A phenylalanine on a loop marks this binding site, which also takes in an asparagine, a methionine and two lysines on nearby strands. The target is an excinuclease ATPase subunit from Pseudomonadota, or possibly one domain of it, and the binder is a helical miniprotein of 69 residues.

Target sequence: MKGMFSKSMLTMVVAATAFAMAQPAAARDDKLTFPIADAMSAPAAQGKLDGSVKFFFSGQTAPAAKQTFGTFTSNKKTNAFNKSDKEACEWTFLSAMIALQDRAKREGGNAVVDIHSVYKNDEFKSATEYECGAGKVMAGVALRGTVVTLP

Starting binder: DPLTEEERENFFVFRDTFRDLREAGVGTDEERIQIIFEAFLPVSNGDDEETRARVREIVERAAAADLAQ

Structure prediction before any mutation:
């Protein structure tokens, strides 16, 4: 009888442990690239970026910086439901750019240079494209850039 | 339990996504919460229990906010 009490208590613990070990499954996250120019010219972009901060992606030519304030990352996800992958990614890209613009203003810079994708720690450098994780429900964009003062 | 600025941005993304799923007739309320949770929590961020629990809490609060309207 002594060993049966211990086994009964162990059964209750095992049941609780089994419940606590459930893990969610990953959703779709297709790694796609899209043109930067398309996102910057999209209707959603109008009025969002105010022109006070200039943007230069990695591989684009920028003037030599007068001052460097630091390198910063913006990691954003937005609602992709009932949108094409391109539309959802453009909204998410603009959300990340707005965050870099706001950070540049807070630091006292007038430009963000060497902008590149770092989505899920995957470095993607392009002068013409950005990387987006496209899903049915969410899209994700992560951008890293260096805030500077240009002449 | 106050939200950080980043958590508040995510809260509104979750609420709007939950509403759109509900209006499209996708799943039950519980299934919508799970769909949003799984879509948001990227694999590269790992399986940190505290982070997963916090994200789950915010998704649940966002769903409750949609249902209350």
């Amino acid at each position: 009888m002594k060993g049966m009490f211990s086994k009964s208590m162990l059964t209750m613990v095992v049941a609780a442990t089994a419940f606590a070990m459930a893990q969610p499954a990953a959703a779709r996250d297709d790694k796609l690239t899209f043109p930067i120019a398309d996102a910057m010219s999209a209707p959603a972009a109008q009025g969002k970026l105010d022109g006070s901060v200039k943007f230069f992606f990695s591989g684009q030519t920028a003037p030599a910086a007068k001052q460097t304030f630091g390198t910063f990352t913006s990691n954003k996800k937005t609602n992709a439901f009932n949108k094409s992958d391109k539309e959802a990614c453009e909204w998410t890209f603009l959300s990340a750019m707005i965050a870099l613009q706001d950070r540049a203003k807070r630091e006292g810079g007038n430009a963000v240079v060497d902008i590149h994708s770092v989505y899920k720690n995957d470095e993607f450098k392009s002068a013409t494209e950005y990387e987006c994780g496209a899903g049915k429900v969410m899209a994700g964009v992560a951008l890293r850039g260096t805030v500077v003062t240009l002449p | 339990d106050p939200l950080t600025e980043e958590e508040r941005e995510n809260f509104f993304v979750f609420r709007d996504t939950f509403r759109d799923l509900r209006e499209a007739g996708v799943g039950t309320d519980e299934e919508r919460i799970q769909i949003i949770f799984e879509a948001f929590l990227p694999v590269s961020n790992g399986d940190d229990e505290e982070t997963r629990a916090r994200v789950r809490e915010i998704v649940e609060r966002a769903a409750a906010a949609d249902l209350a309207q």

All structures and binding outcomes here are computational estimates, and none has been measured. Every mutation is in the binder, and each variant is compared with the baseline, the best design up to that point.

## Variant 1

Q: What happens with F14L and L21V in helix 1, plus I35F in helix 2?

A: Predicted binding is much weaker. In the baseline, these three side chains rest against the target's M138, F81 and V137, respectively. The variant cannot be placed reliably on the target. Shrinking two hydrophobic residues while enlarging another may spoil the fit, but no single mutation can be blamed.

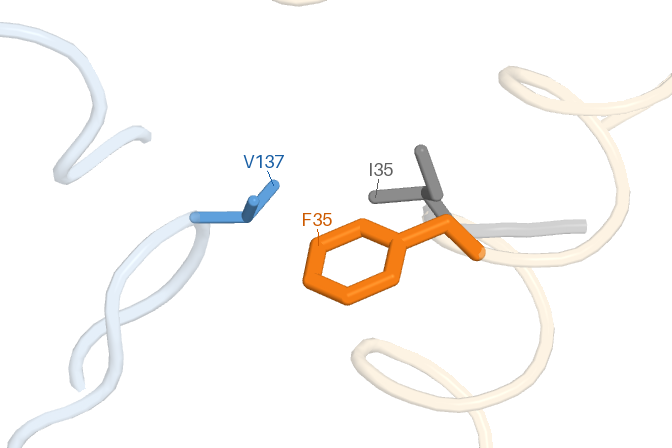
I35F is overlaid on the baseline pose beside target V137, with the old side chain gray, the new one orange and the target blue. Each close-up shows one of several predicted models, with close polar atoms joined by dashes; the text follows the consensus of the predictions, so the two can differ.

## Variant 2

Q: How do D16Y, T17Y and D20Q, all in helix 1, affect the design?

A: Together they are predicted to be very damaging. The original residues gather around target N79: D16 grazes it, T17 lies against it, and D20 hydrogen-bonds to it while touching target F81. No dependable pose emerges for the variant, perhaps because two tyrosines crowd a spot suited to shorter side chains.

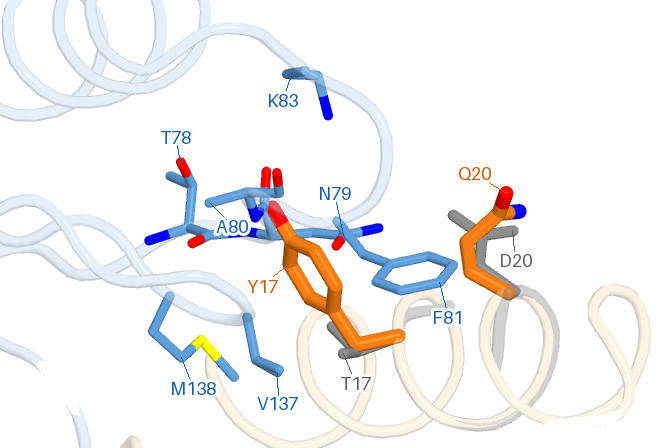
T17Y and D20Q are overlaid on the baseline pose near target N79, F81, V137 and M138.

## Variant 3

Q: What does A39G in helix 2 do?

A: It is predicted to be tolerated, with no gain, so the baseline stays. Binder A39 touches target V137 and M138 and makes a backbone hydrogen bond to target K77. Glycine only brushes target A26, V137 and M138. Binder T17 and F40 pick up contact with M138, which may offset the missing methyl group.

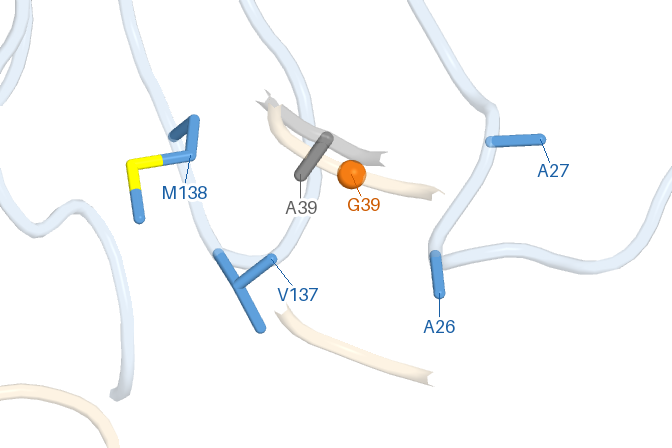
A39G is shown with target A26, A27, V137 and M138.

## Variant 4

Q: How does L21I in helix 1 fare?

A: Predicted binding is about the same. Isoleucine keeps leucine's contact with target F81 and also reaches target V137. The two side chains are equal in size and both hydrophobic, which probably makes them interchangeable here. The baseline keeps L21.

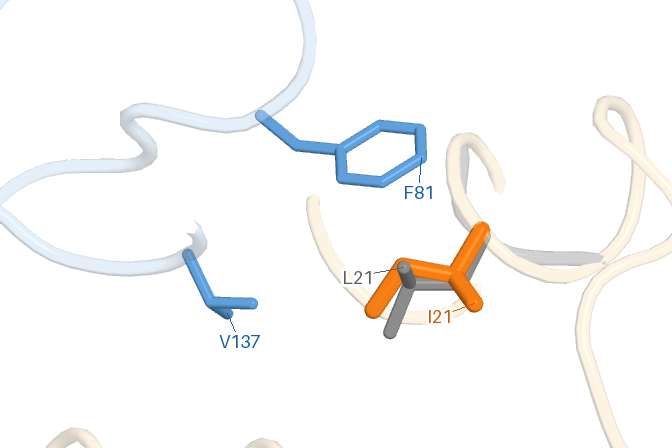
L21I is shown beside target F81 and V137.

## Variant 5

Q: What if L21I is paired with R52I in helix 3?

A: The modelled interaction is essentially unchanged, and neither mutation is kept. The binder shifts on the target, but its I21 still meets target F81. Position 52 makes no consistent contact as either arginine or isoleucine.

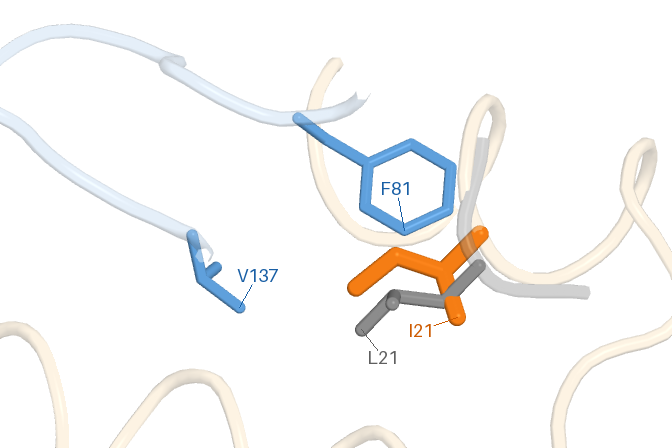
L21I in the double mutant is shown with target F81 and V137.

## Variant 6

Q: What is the effect of L21F in helix 1?

A: The modelled interaction gets much weaker. Phenylalanine touches target F81, as leucine does, and adds target V137. Isoleucine reaches the same partners without penalty, so the contacts alone do not explain the drop. The larger, rigid ring may fit the space poorly.

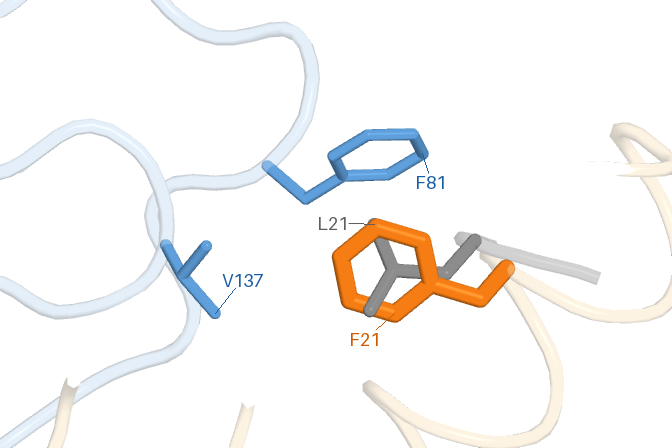
L21F is shown next to target F81 and V137.

## Variant 7

Q: What follows from F37Y and A39W in helix 2?

A: This variant is far less likely to bind, by the model. Position 37 has no stable target contact before or after. Tryptophan at 39 spreads over target K77, M138, A139 and G140 and hydrogen-bonds to the M138 backbone. The pose also moves, bringing binder T17 and L21 against target V137. The bulky ring may win its contacts by pushing the binder out of a better arrangement, though it is not tested alone.

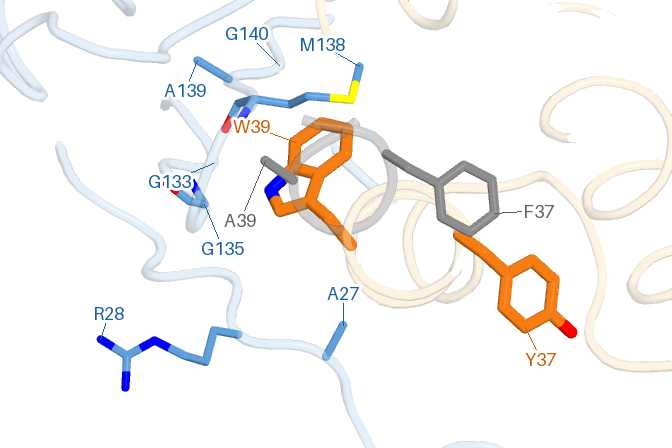
A39W and F37Y are shown with target residues including M138, A139 and G140.

## Variant 8

Q: How does the design respond to Q34V and F40E in helix 2?

A: The pair is predicted to be highly damaging. In the baseline, binder Q34 skims target P24 and binder F40 lies against target K77. The variant has no trustworthy pose. Glutamate might seem a natural partner for lysine, but lysine also has a long hydrocarbon stem, and a ring may serve better by covering it.

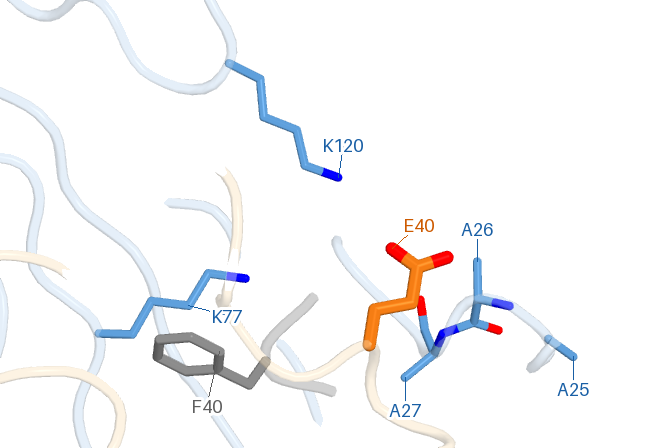
F40E is overlaid on the baseline pose near target A26, A27, K77 and K120.

## Variant 9

Q: What comes of T17I in helix 1 with F40Y in helix 2?

A: Predicted binding is stronger, and this becomes the baseline. Binder I17 keeps threonine's contact with target N79 and adds V137, while binder Y40 stays on target K77 and adds M138. Better coverage of these hydrophobic residues plausibly outweighs the packing lost between binder V13 and target M138, and between binder A39 and target V137. The credit belongs to the pair.

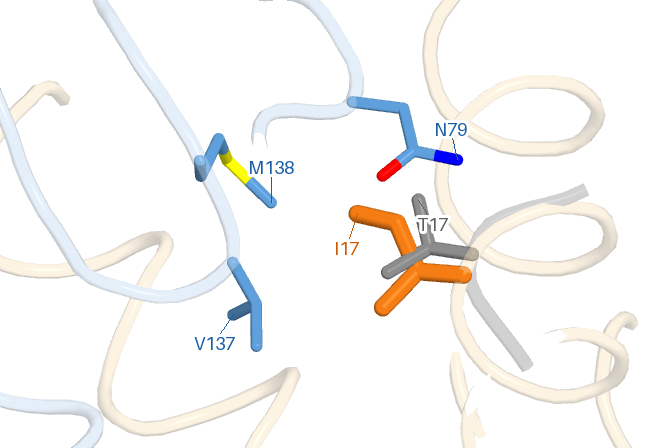
T17I is shown with target N79, V137 and M138.

## Variant 10

Q: What do N10Q, F14I and I17L do to helix 1's side of the interface?

A: The modelled interaction becomes far weaker. Position 10 loses its light touch on target K77, and position 14 comes away from target M138. Binder L17 reaches M138 as well as target N79 and V137, but the pose shifts and helix 2 loses contacts, including the backbone hydrogen bond from binder P42 to target K120. Removing the F14 ring is one plausible cause.

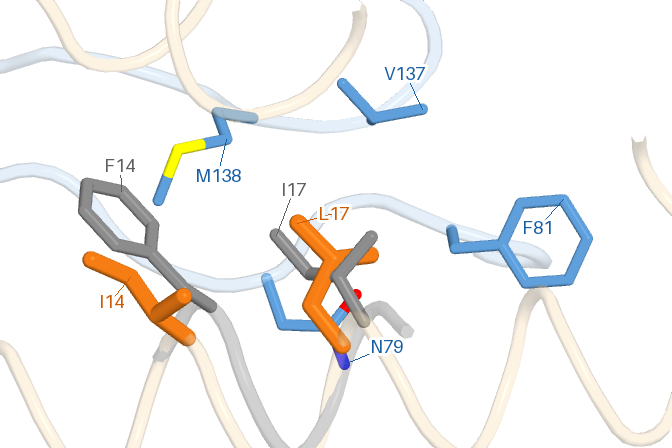
I17L and F14I are shown with target N79, F81, V137 and M138.

## Variant 11

Q: What is the result of E9Q and N10K in helix 1 with P42W in helix 2?

A: By the model, binding is much less likely. Baseline E9 forms a salt bridge with target K76, N10 grazes target K77, and P42 has its backbone bond to target K120. With no reliable pose for the variant, the cause is uncertain. Removing a negative charge and adding a positive one near two lysines may be unfavorable, as may the bulk of tryptophan.

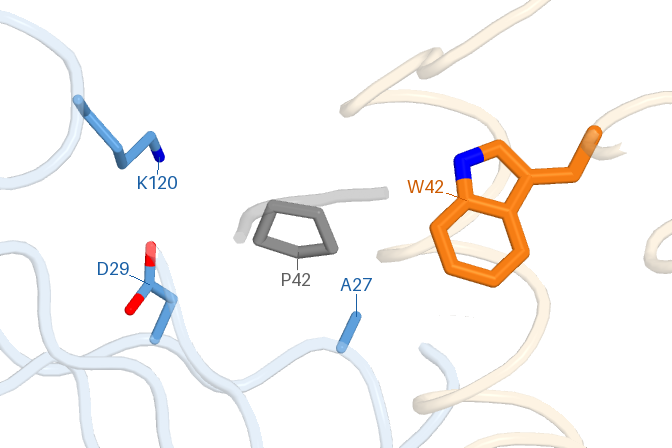
P42W is overlaid on the baseline pose near target A27, D29 and K120.

## Variant 12

Q: How do E6D and I17N in helix 1 fare?

A: Predicted binding is weaker. Position 6 has no regular target partner in either form. Binder N17 hydrogen-bonds to target N79 and to the backbone of target V137, but gives up isoleucine's packing against V137. This suggests that hydrophobic contact is worth more here than new hydrogen bonds, which must compete with water.

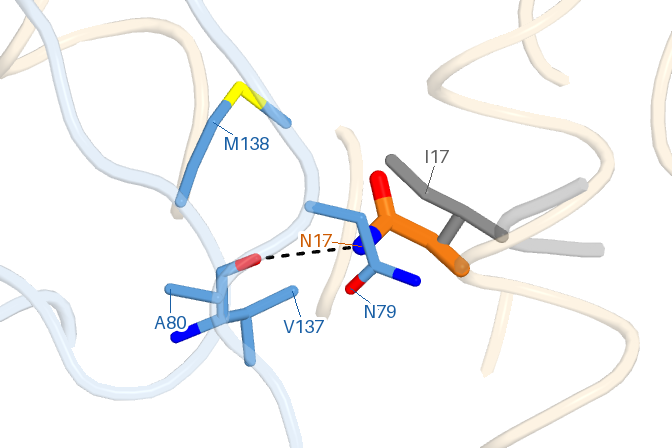
I17N is shown with target N79, A80, V137 and M138.

## Variant 13

Q: What happens when N10Q is combined with D20N in helix 1?

A: The combination is predicted to be severely damaging. Binder Q10 loses the faint contact with target K77. Binder N20 only skims target N79 and F81, where aspartate makes a hydrogen bond and packs closely. That looser hold is a likely contributor, although N10Q may share the blame.

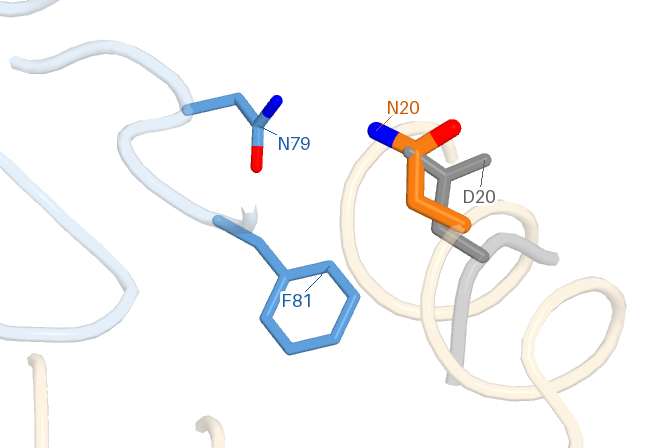
D20N is shown beside target N79 and F81.

## Variant 14

Q: What about I17F in helix 1 with V26M in the following loop?

A: Predicted binding weakens sharply. Baseline I17 sits against target N79 and V137, while V26 just reaches target F81. The model finds no convincing placement for the variant. As with T17Y, an aromatic ring may be too large for position 17, but both are tested alongside other mutations.

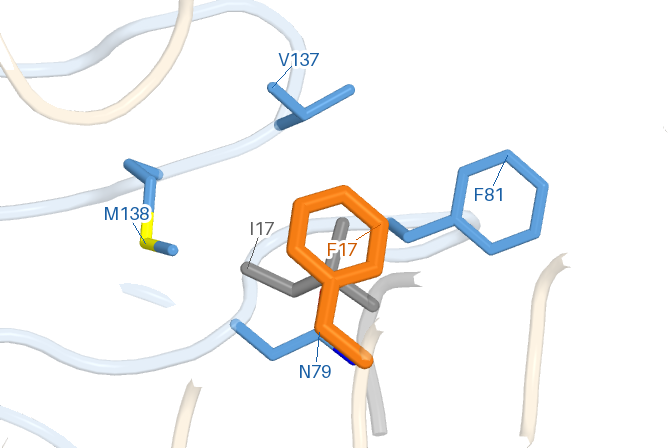
I17F is overlaid on the baseline pose among target N79, F81, V137 and M138.

## Variant 15

Q: How do D20V in helix 1 and A39G in helix 2 act together?

A: They make the modelled interaction much weaker. Valine still touches target F81, but its side chain cannot hydrogen-bond to target N79. Binder D16 bonds to N79 instead, and binder A24 loses contact with F81. Position 39 touches the target only lightly either way. Since A39G alone is tolerated in the starting design, D20V is the likelier cause.

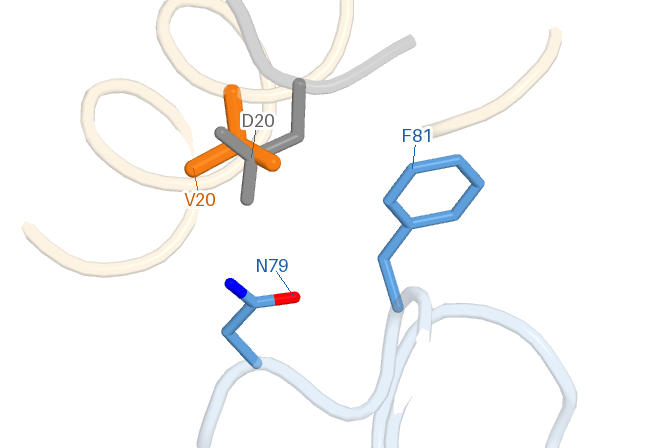
D20V is shown with target N79 and F81.

## Variant 16

Q: What is the outcome of I17L with D20N in helix 1?

A: The variant is far less likely to bind, according to the model. Binder L17 keeps target N79 and V137 and adds F81, and binder N20 retains both the N79 hydrogen bond and the F81 contact. Binder E38 leaves target P24, but the contacts explain little of the drop. Aspartate's charge or isoleucine's shape may matter.

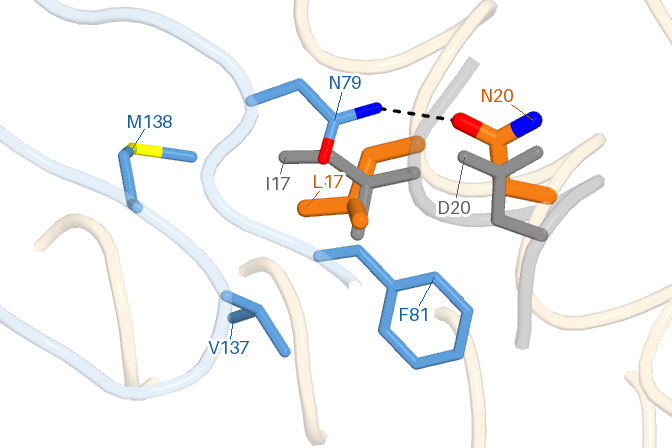
I17L and D20N are shown with target N79, F81, V137 and M138.

## Variant 17

Q: What does P42G, late in helix 2, do?

A: It is predicted to be advantageous and joins the baseline. Glycine keeps the backbone hydrogen bond to target K120. Binder V43 now meets target M138, and binder N45 lies against K120 and hydrogen-bonds to its backbone, although binder E38 loses target P24. Removing proline's rigid ring may let the helix end and the next loop settle closer to the target.

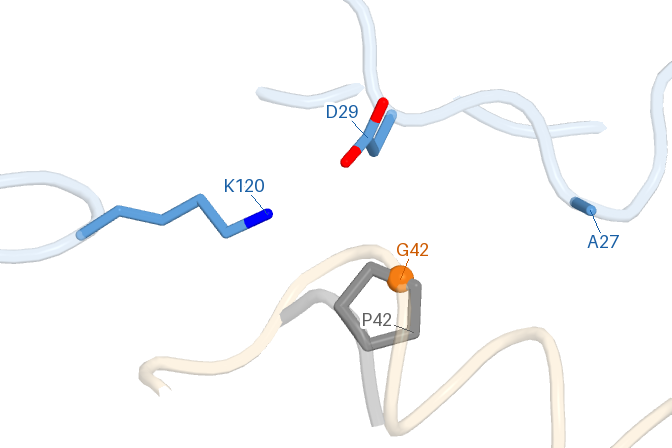
P42G is shown with target A27, D29 and K120.

## Variant 18

Q: What happens with E5D in helix 1, G46V in a loop and E50A in helix 3?

A: The modelled interaction gets stronger, and all three are carried forward. None of these positions contacts the target consistently, before or after. Elsewhere, binder I35 gains target A26, while binder N45 loses a hydrogen bond to target N121. These changes do not clearly explain the gain, which may be indirect.

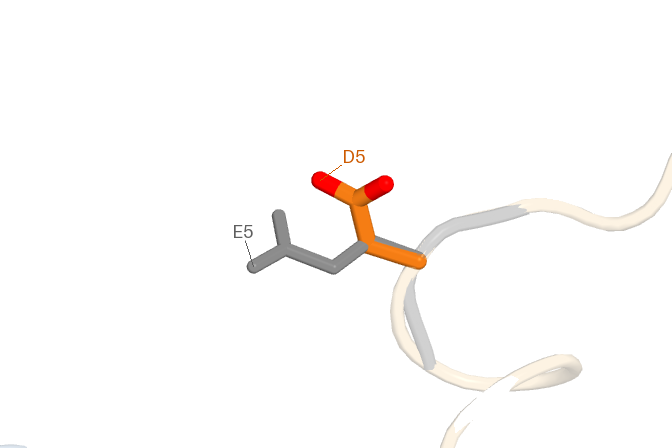
E5D is shown with the previous binder overlaid on the new pose and no target residue near enough to draw.

## Variant 19

Q: How does V13I in helix 1 compare?

A: It is predicted to be tolerated, with no real change, and is not kept. Valine rests on target T78, whereas the longer isoleucine meets target K77, and binder I35 loses target A26. The mutation appears to trade contacts without improving the fit.

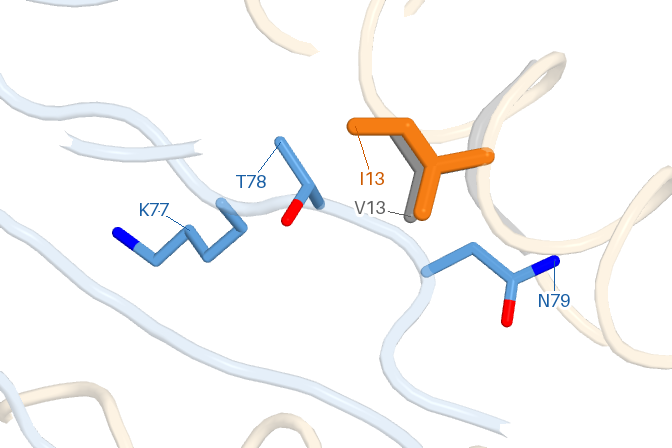
V13I is shown with target K77, T78 and N79.

## What the target wants

The best design is variant 18, which carries E5D, T17I, F40Y, P42G, G46V and E50A. Its predicted binding is much stronger than that of the starting binder, and its interface is modelled with confidence.

Final binder: DPLTDEERENFFVFRDIFRDLREAGVGTDEERIQIIFEAYLGVSNVDDEATRARVREIVERAAAADLAQ

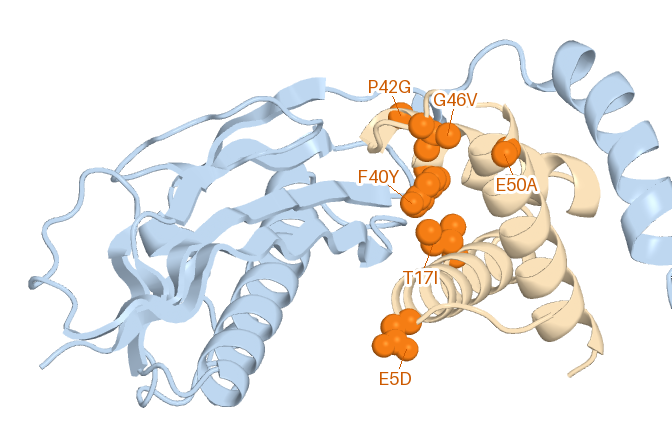
The final complex has the target in pale blue and the binder in pale orange, with side chains that differ from the start as orange spheres.

The predictions favor close hydrophobic coverage of target F81, V137 and M138. On the binder, that means leucine or isoleucine at 21 and alanine at 24 against F81, isoleucines at 17 and 35 against V137, and F14, Y40 and V43 around M138. Binder Y40 and V43 also cover target K77. Position 13 accepts valine or isoleucine, and position 39 suits alanine or glycine.

Around this patch, the favored design keeps binder E9 paired with target K76 and binder D20 hydrogen-bonded to target N79. Glycine is preferred to proline at binder position 42, where it joins N45 in holding target K120.

The clearest thing to avoid, by the model, is phenylalanine at binder position 21. Variants with several mutations also argue, less directly, against aromatic rings or asparagine at 17, tryptophan at 39 or 42, glutamate at 40, and replacing E9, F14 or D20. Extra contacts alone do not ensure stronger predicted binding, and the model seems to favor side chains sized to the space they fill.